Biochemist: The target is a cupin domain-containing protein from Actinomycetota.

Target sequence: MHHLNVAACEFEYDDSDPAGYRCGVVRAGALLAAKETAIKLYEIPPGESLCPYHYEYAEEWLFVIEGEVAVRTPDGEQGVRSGALVCFSAGPDGAHKLTNRSAQPSRVILFSSSREPAIAVYPDSDKIGVWPGDDRDSVMLRRSDGDVPYYDGEV

Starting nanobody, numbered sequentially: QVQLQESGGGLVQAGGSLRLSCAASGTIPSNNLMGWYRQAPGKEREFVAAIDWFGITKYADSVKGRFTISRDNAKNTVYLQMNSLKPEDTAVYYCAVVVDFDRGTYLKIYWGQGTQVTVSS

Folding the sequences together gives this model.
């Protein structure tokens, strides 16, 4: 039986991440050979956010291992602490952004289905990302650039 | 698109050694995870070893002390040195590259086609 101790992980940081989004990651699902689900552990340093505000068309779960995190949703922002478990619904009502507004690192688990096609929408920046399964068709688009009639360009 | 090319599999007697290699090509973001997984007949694919961009390694308990993973970031190549091989190490060994497209949960795993390792008694 393979296992990870979520209380004692070594987190990877990528120096190319922009300021404000610099978090540590452990790709737990990949390390444990998960096939149908995605699980990542994150360390969120003080003042950093994990992702831009977004929603997906899959349920996403948050578990706070240690520390606290501010969770922005359509209903506003709420702080949650170690032991908190949150489910973000598929679709716009599940929009969220996680920010560490405390003075100490926070550590969390994010969990969802590992399915393609995958879609994420980023309301603050007016973007939609689509990952169909074939990288040639993966795209991040400004939503205001789309609204093309179904038969436009067809013969 | 990431493409993976594996080599180094084969037939070896118990107690012997093999070295697997896997070269990744295409546009690959930095800070990726490279690893080896294996699947024996009638069994689920299982984790063997992984190494991150910074050289931090993880191993399955069944291979610790016998297998060593390493990588060459300039060549985008991962290696698995397999020593003290046992018949139960017989499997198809798959190279994998794990890439995050965002910081949420979503990631992509690129798989090699696999290379057969057979350990005879």

Structural biologist: All structures and binding effects here are model predictions, so experiments might show something different.

Biochemist: What does Lys108→Pro do in the binder's CDR3?

Structural biologist: It is predicted to be severely damaging. Lys108 forms a salt bridge with target Glu116 and a hydrogen bond to the target's Gly133 backbone. Proline can make neither and may distort the loop, though the mutant cannot be placed reliably.

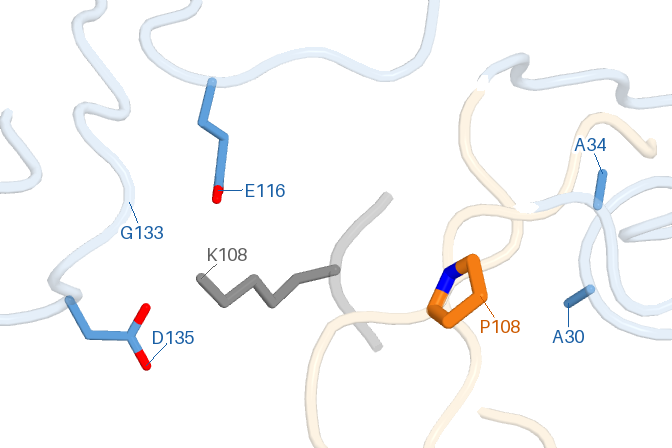
Lys108→Pro overlaid on the earlier pose near target Glu116 and Gly133, with the old side chain gray, the new one orange and target residues blue. In every panel, a dashed line is a polar contact in that particular model; the text counts only contacts that most of the models share.

Biochemist: And Leu33→Met/Asp100→Leu?

Structural biologist: Computed binding goes down sharply, with no dependable pose. In CDR1, Leu33 only grazes the target, whereas Asp100 in CDR3 pairs with target Arg27 and Lys40. Losing that negative charge is the likelier cause, but the mutations are not separated.

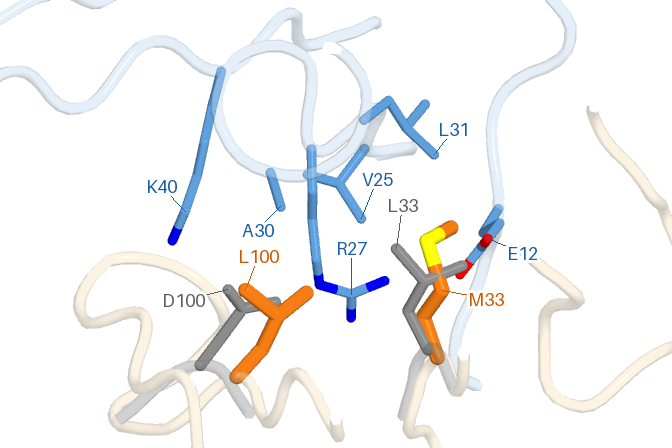
Leu33→Met/Asp100→Leu overlaid on the earlier pose, with target Glu12, Arg27 and Lys40.

Biochemist: How about Asp52→His/Tyr106→Ile?

Structural biologist: This pair is predicted to be advantageous and becomes the incumbent, the design carried forward. In CDR2, histidine replaces a like-charge encounter with target Glu12 by a hydrogen bond. Binder Ile106 gives up tyrosine's hydrogen bonds to target Lys40 and Glu116, but still rests against Ala118 and Trp131 and now meets Glu56. Either mutation could be responsible.

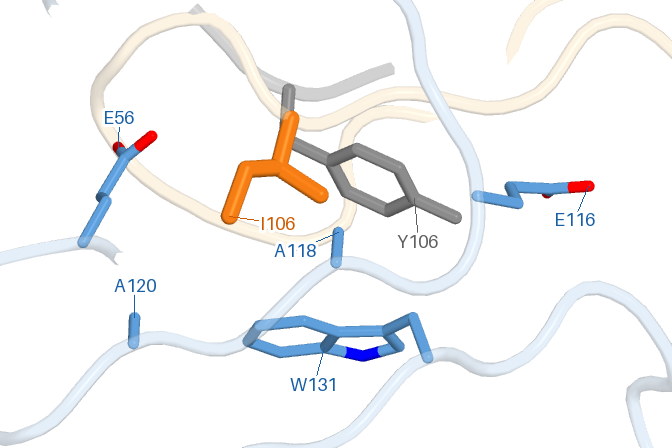
Tyr106→Ile beside target Glu56, Ala118 and Trp131.

Biochemist: What happens with Lys58→Thr?

Structural biologist: Computed binding goes up, so Thr58 joins the incumbent. The CDR2 lysine lies against target Leu31, which threonine hardly reaches, so the contacts don't explain the gain.

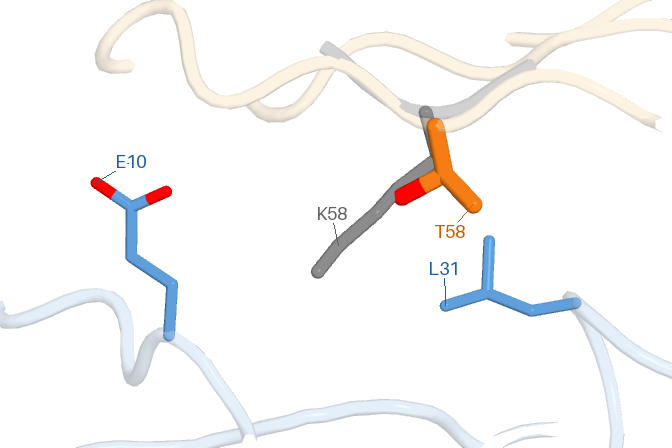
Lys58→Thr near target Glu10 and Leu31.

Biochemist: And Phe54→Ile, in the same loop?

Structural biologist: It is predicted to be tolerated, with no real change, and the incumbent keeps Phe54. The ring touches target Asp14, while isoleucine merely brushes Tyr13, suggesting that this ring contact contributes little.

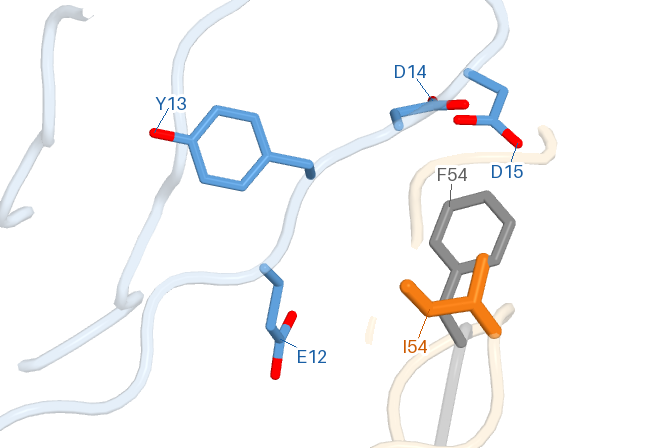
Phe54→Ile near target Tyr13 and Asp14.

Biochemist: What about His52→Ser?

Structural biologist: Computed binding goes up, making this mutant the incumbent. Histidine hydrogen-bonds to target Glu12 and Arg27, and serine keeps only the Glu12 bond, while binder Thr58 settles against target Leu31. A small, neutral donor may simply fit better beside that acid.

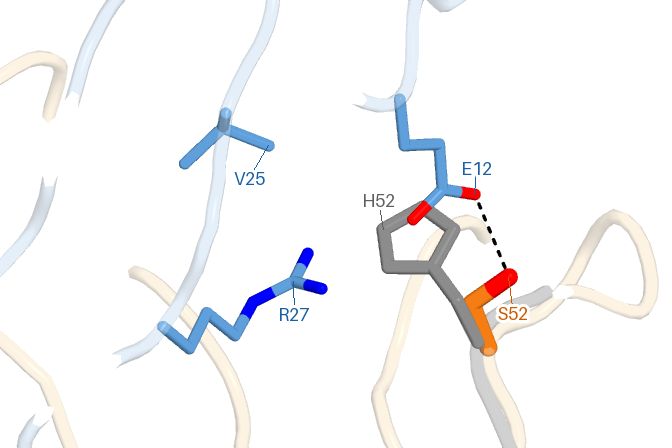
His52→Ser with target Glu12 and Arg27.

Biochemist: Back in CDR3, how does Arg103→Leu fare?

Structural biologist: The prediction is that it is highly damaging. Arginine forms a salt bridge with target Asp17, hydrogen-bonds to the backbones of Tyr21 and Leu50, and lies against Tyr42 and Cys51. Leucine lacks the charge and side-chain donors, and holds no stable contact.

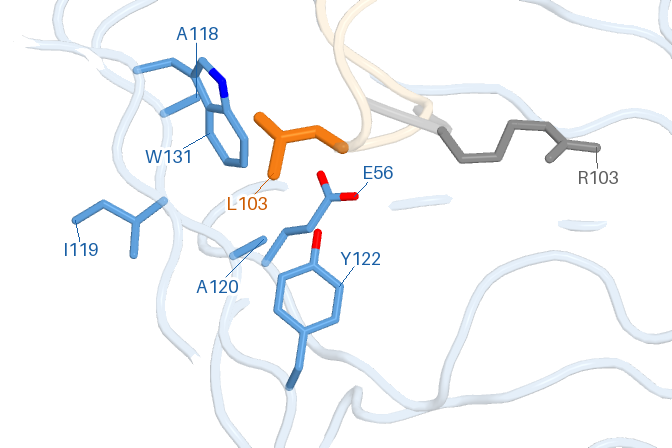
Arg103→Leu with the old binder overlaid on the new pose, near target Glu56, Tyr122 and Trp131.

Biochemist: And Asp102→Tyr/Tyr110→Met?

Structural biologist: Computed binding goes down steeply. Tyr102 removes an acid from beside target Glu56 and reaches Trp131 and Met140. Binder Met110 still touches target Asp135 but loses tyrosine's hydrogen bond, and framework Tyr37 lets go of target Ala30 and Ala33. Those losses may outweigh the new packing, though neither mutation can be blamed alone.

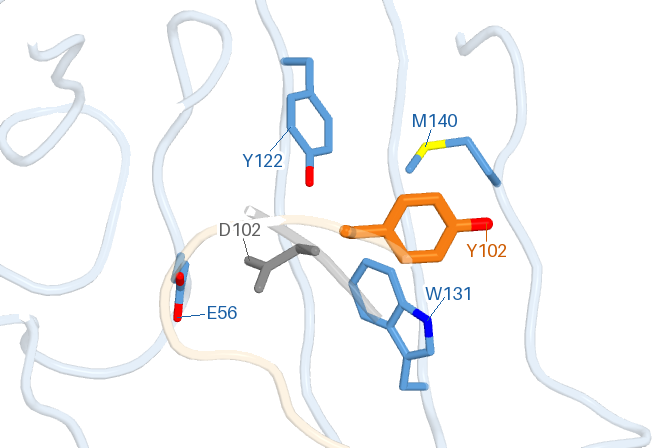
Asp102→Tyr with target Glu56, Trp131 and Met140.

Biochemist: What does Leu107→Asp do?

Structural biologist: It is predicted to be very damaging. Leucine's contact with target Ala38 gives way to a salt bridge with Lys40, while binder Arg103 shifts, losing its bonds to target Tyr21 and Leu50. The new ion pair probably cannot repay that disturbance and the cost of stripping water from aspartate.

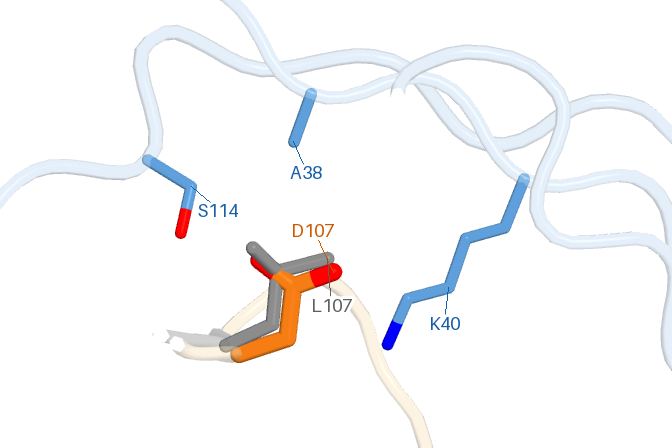
Leu107→Asp beside target Ala38 and Lys40.

Biochemist: And Phe101→Val?

Structural biologist: Computed binding goes down. Both side chains touch target Trp131, but valine presumably covers less of the indole than an aromatic ring does.

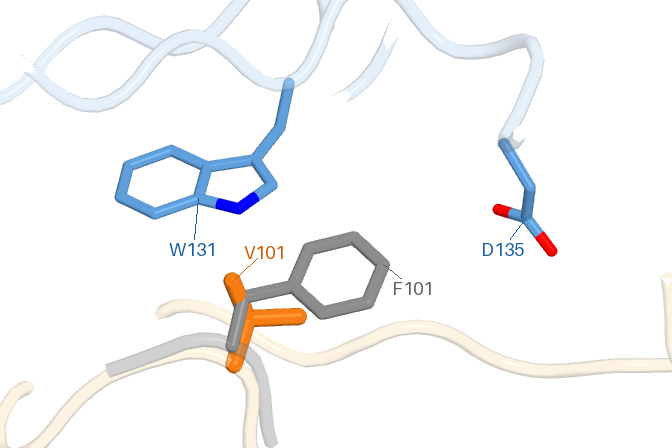
Phe101→Val with target Trp131 and Asp135.

Biochemist: How does Arg103→Val compare with the incumbent?

Structural biologist: Valine is predicted to be severely damaging. It stays against target Tyr42 and Cys51 but loses the Asp17 salt bridge and the bonds to Tyr21 and Leu50. Together with the leucine mutant, this suggests that hydrophobic contact cannot replace arginine's polar tip.

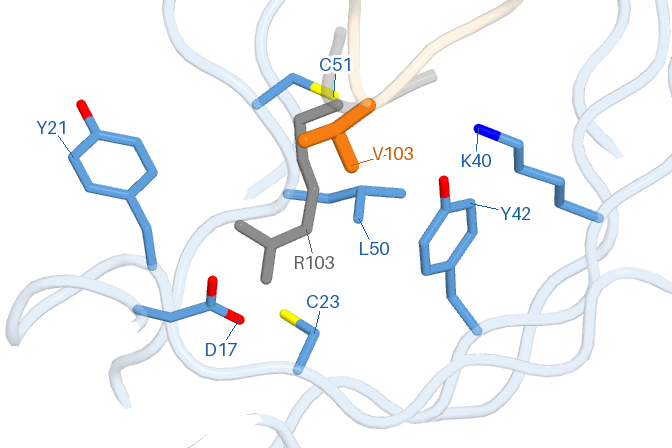
Arg103→Val among target Asp17, Tyr42 and Cys51.

Biochemist: What about Asp102→Tyr/Arg103→Lys?

Structural biologist: Computed binding goes down, though less than with leucine or valine at 103. Tyr102 hydrogen-bonds to target Glu56 and meets Cys51 and Trp131. Binder Lys103 preserves the bridge to target Asp17 but not arginine's bonds to the backbone. Charge may do part of arginine's job, although the accompanying tyrosine clouds the comparison.

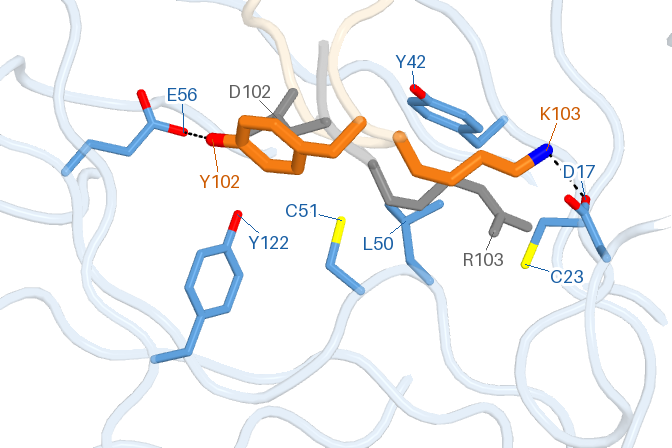
Asp102→Tyr/Arg103→Lys with target Asp17, Tyr42, Cys51 and Glu56.

Biochemist: And Asn31→Phe, in CDR1?

Structural biologist: That mutation is predicted to be advantageous and enters the incumbent. Asparagine's side chain hydrogen-bonds to target Asp14 and Arg27. Phenylalanine instead spreads across target Glu12, Tyr13, Asp14 and Val25, while its backbone still bonds to Arg27. Binder Trp53 also gains a backbone bond to target Glu12. Broad packing seems to suit this patch despite its charges.

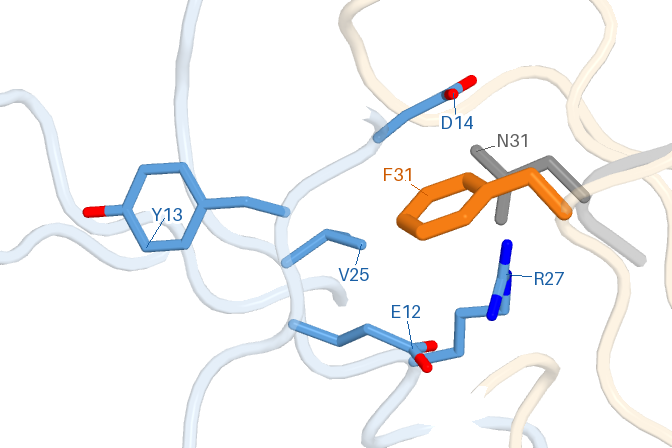
Asn31→Phe with target Glu12, Tyr13, Asp14 and Val25.

Biochemist: What comes of Val98→Arg/Phe101→Ala?

Structural biologist: Computed binding goes down a long way. Val98 sits against target Arg27 and Ala30, whereas arginine only skims Ala30. Binder Ala101 still meets target Trp131, with much less surface to offer, and framework Tyr37 loses its hold. Both mutations could contribute.

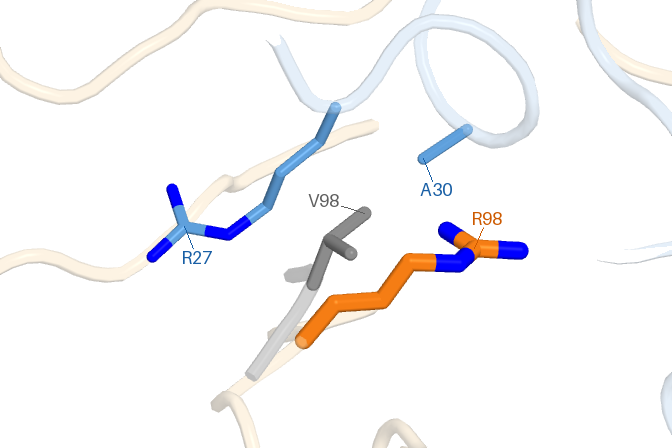
Val98→Arg near target Arg27 and Ala30.

Biochemist: And Asn32→Asp?

Structural biologist: It is predicted to be damaging. Asparagine scarcely contacts target Arg27, and aspartate makes a salt bridge there, but neighbouring binder Phe31 comes away from target Glu12, Tyr13 and Asp14. As at position 107, a new ion pair appears to cost more useful contacts nearby.

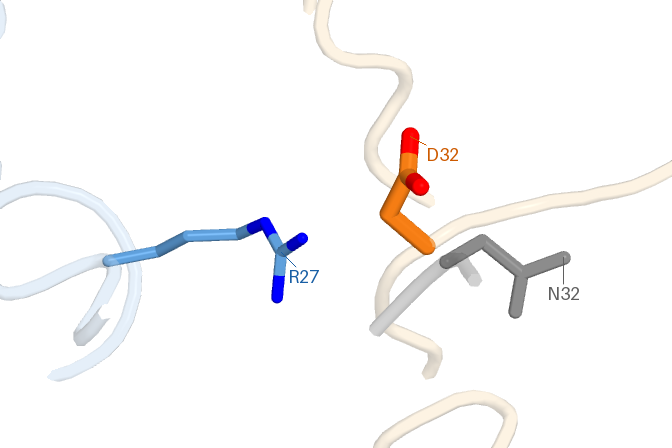
Asn32→Asp beside target Arg27.

Biochemist: What does Val98→Arg do by itself?

Structural biologist: Alone, it is predicted to be severely damaging, and no trustworthy pose emerges. A long cation probably crowds valine's place against target Ala30 and repels target Arg27. This mutation could therefore account for the drop seen with Ala101, without showing that alanine is harmless.

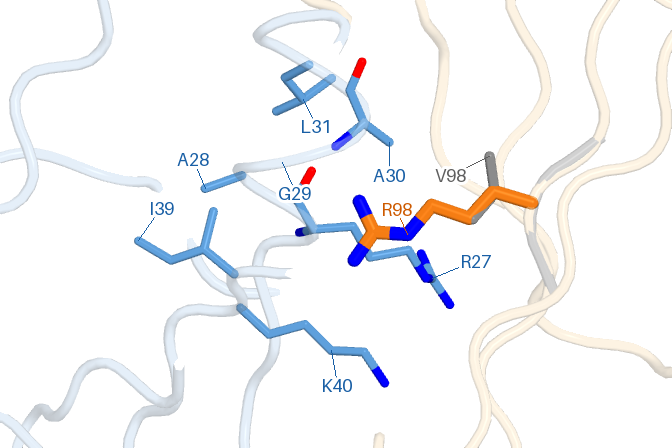
Val98→Arg overlaid on the earlier pose, with target Arg27, Ala30 and Lys40.

Biochemist: Which design comes out best overall?

Structural biologist: The incumbent carrying Asn31→Phe/Asp52→Ser/Lys58→Thr/Tyr106→Ile. Its computed binding is far above the starting design's, and its interface is modelled with confidence.

Final sequence: QVQLQESGGGLVQAGGSLRLSCAASGTIPSFNLMGWYRQAPGKEREFVAAISWFGITTYADSVKGRFTISRDNAKNTVYLQMNSLKPEDTAVYYCAVVVDFDRGTILKIYWGQGTQVTVSS

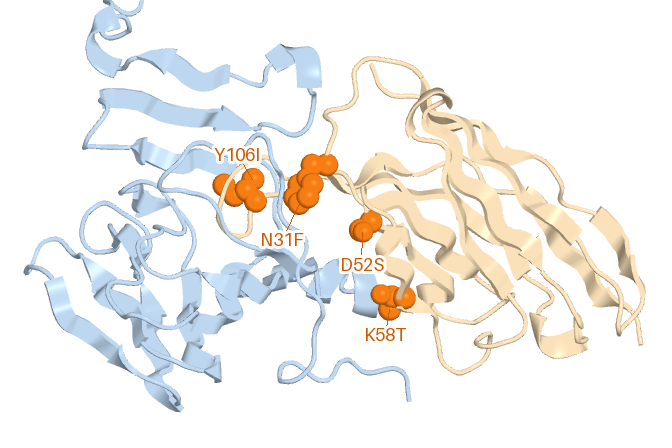
The whole final complex, with the target pale blue, the binder pale orange and side chains that differ from the start as orange spheres.

Biochemist: So what does this target want from a binder?

Structural biologist: The predictions favor a CDR3 that keeps its polar anchors: Arg103 for target Asp17 and nearby backbone, and Lys108 for target Glu116. Asp100, facing target Arg27 and Lys40, and Tyr110, facing target Asp135, probably belong with them, though each changes only in a double mutant. Among these anchors, the preferred design has nonpolar side chains: compact Val98, Leu107, and aromatic Phe101 alongside Ile106 on target Trp131.

Outside CDR3, the predictions favor an aromatic ring at binder position 31, a small neutral donor at 52 facing target Glu12, and threonine at 58. They argue against proline at 108, arginine at 98, aliphatic residues at 103 and a smaller side chain at 101. They also disfavor acids at 32 and 107, where a new salt bridge comes with lost contacts elsewhere.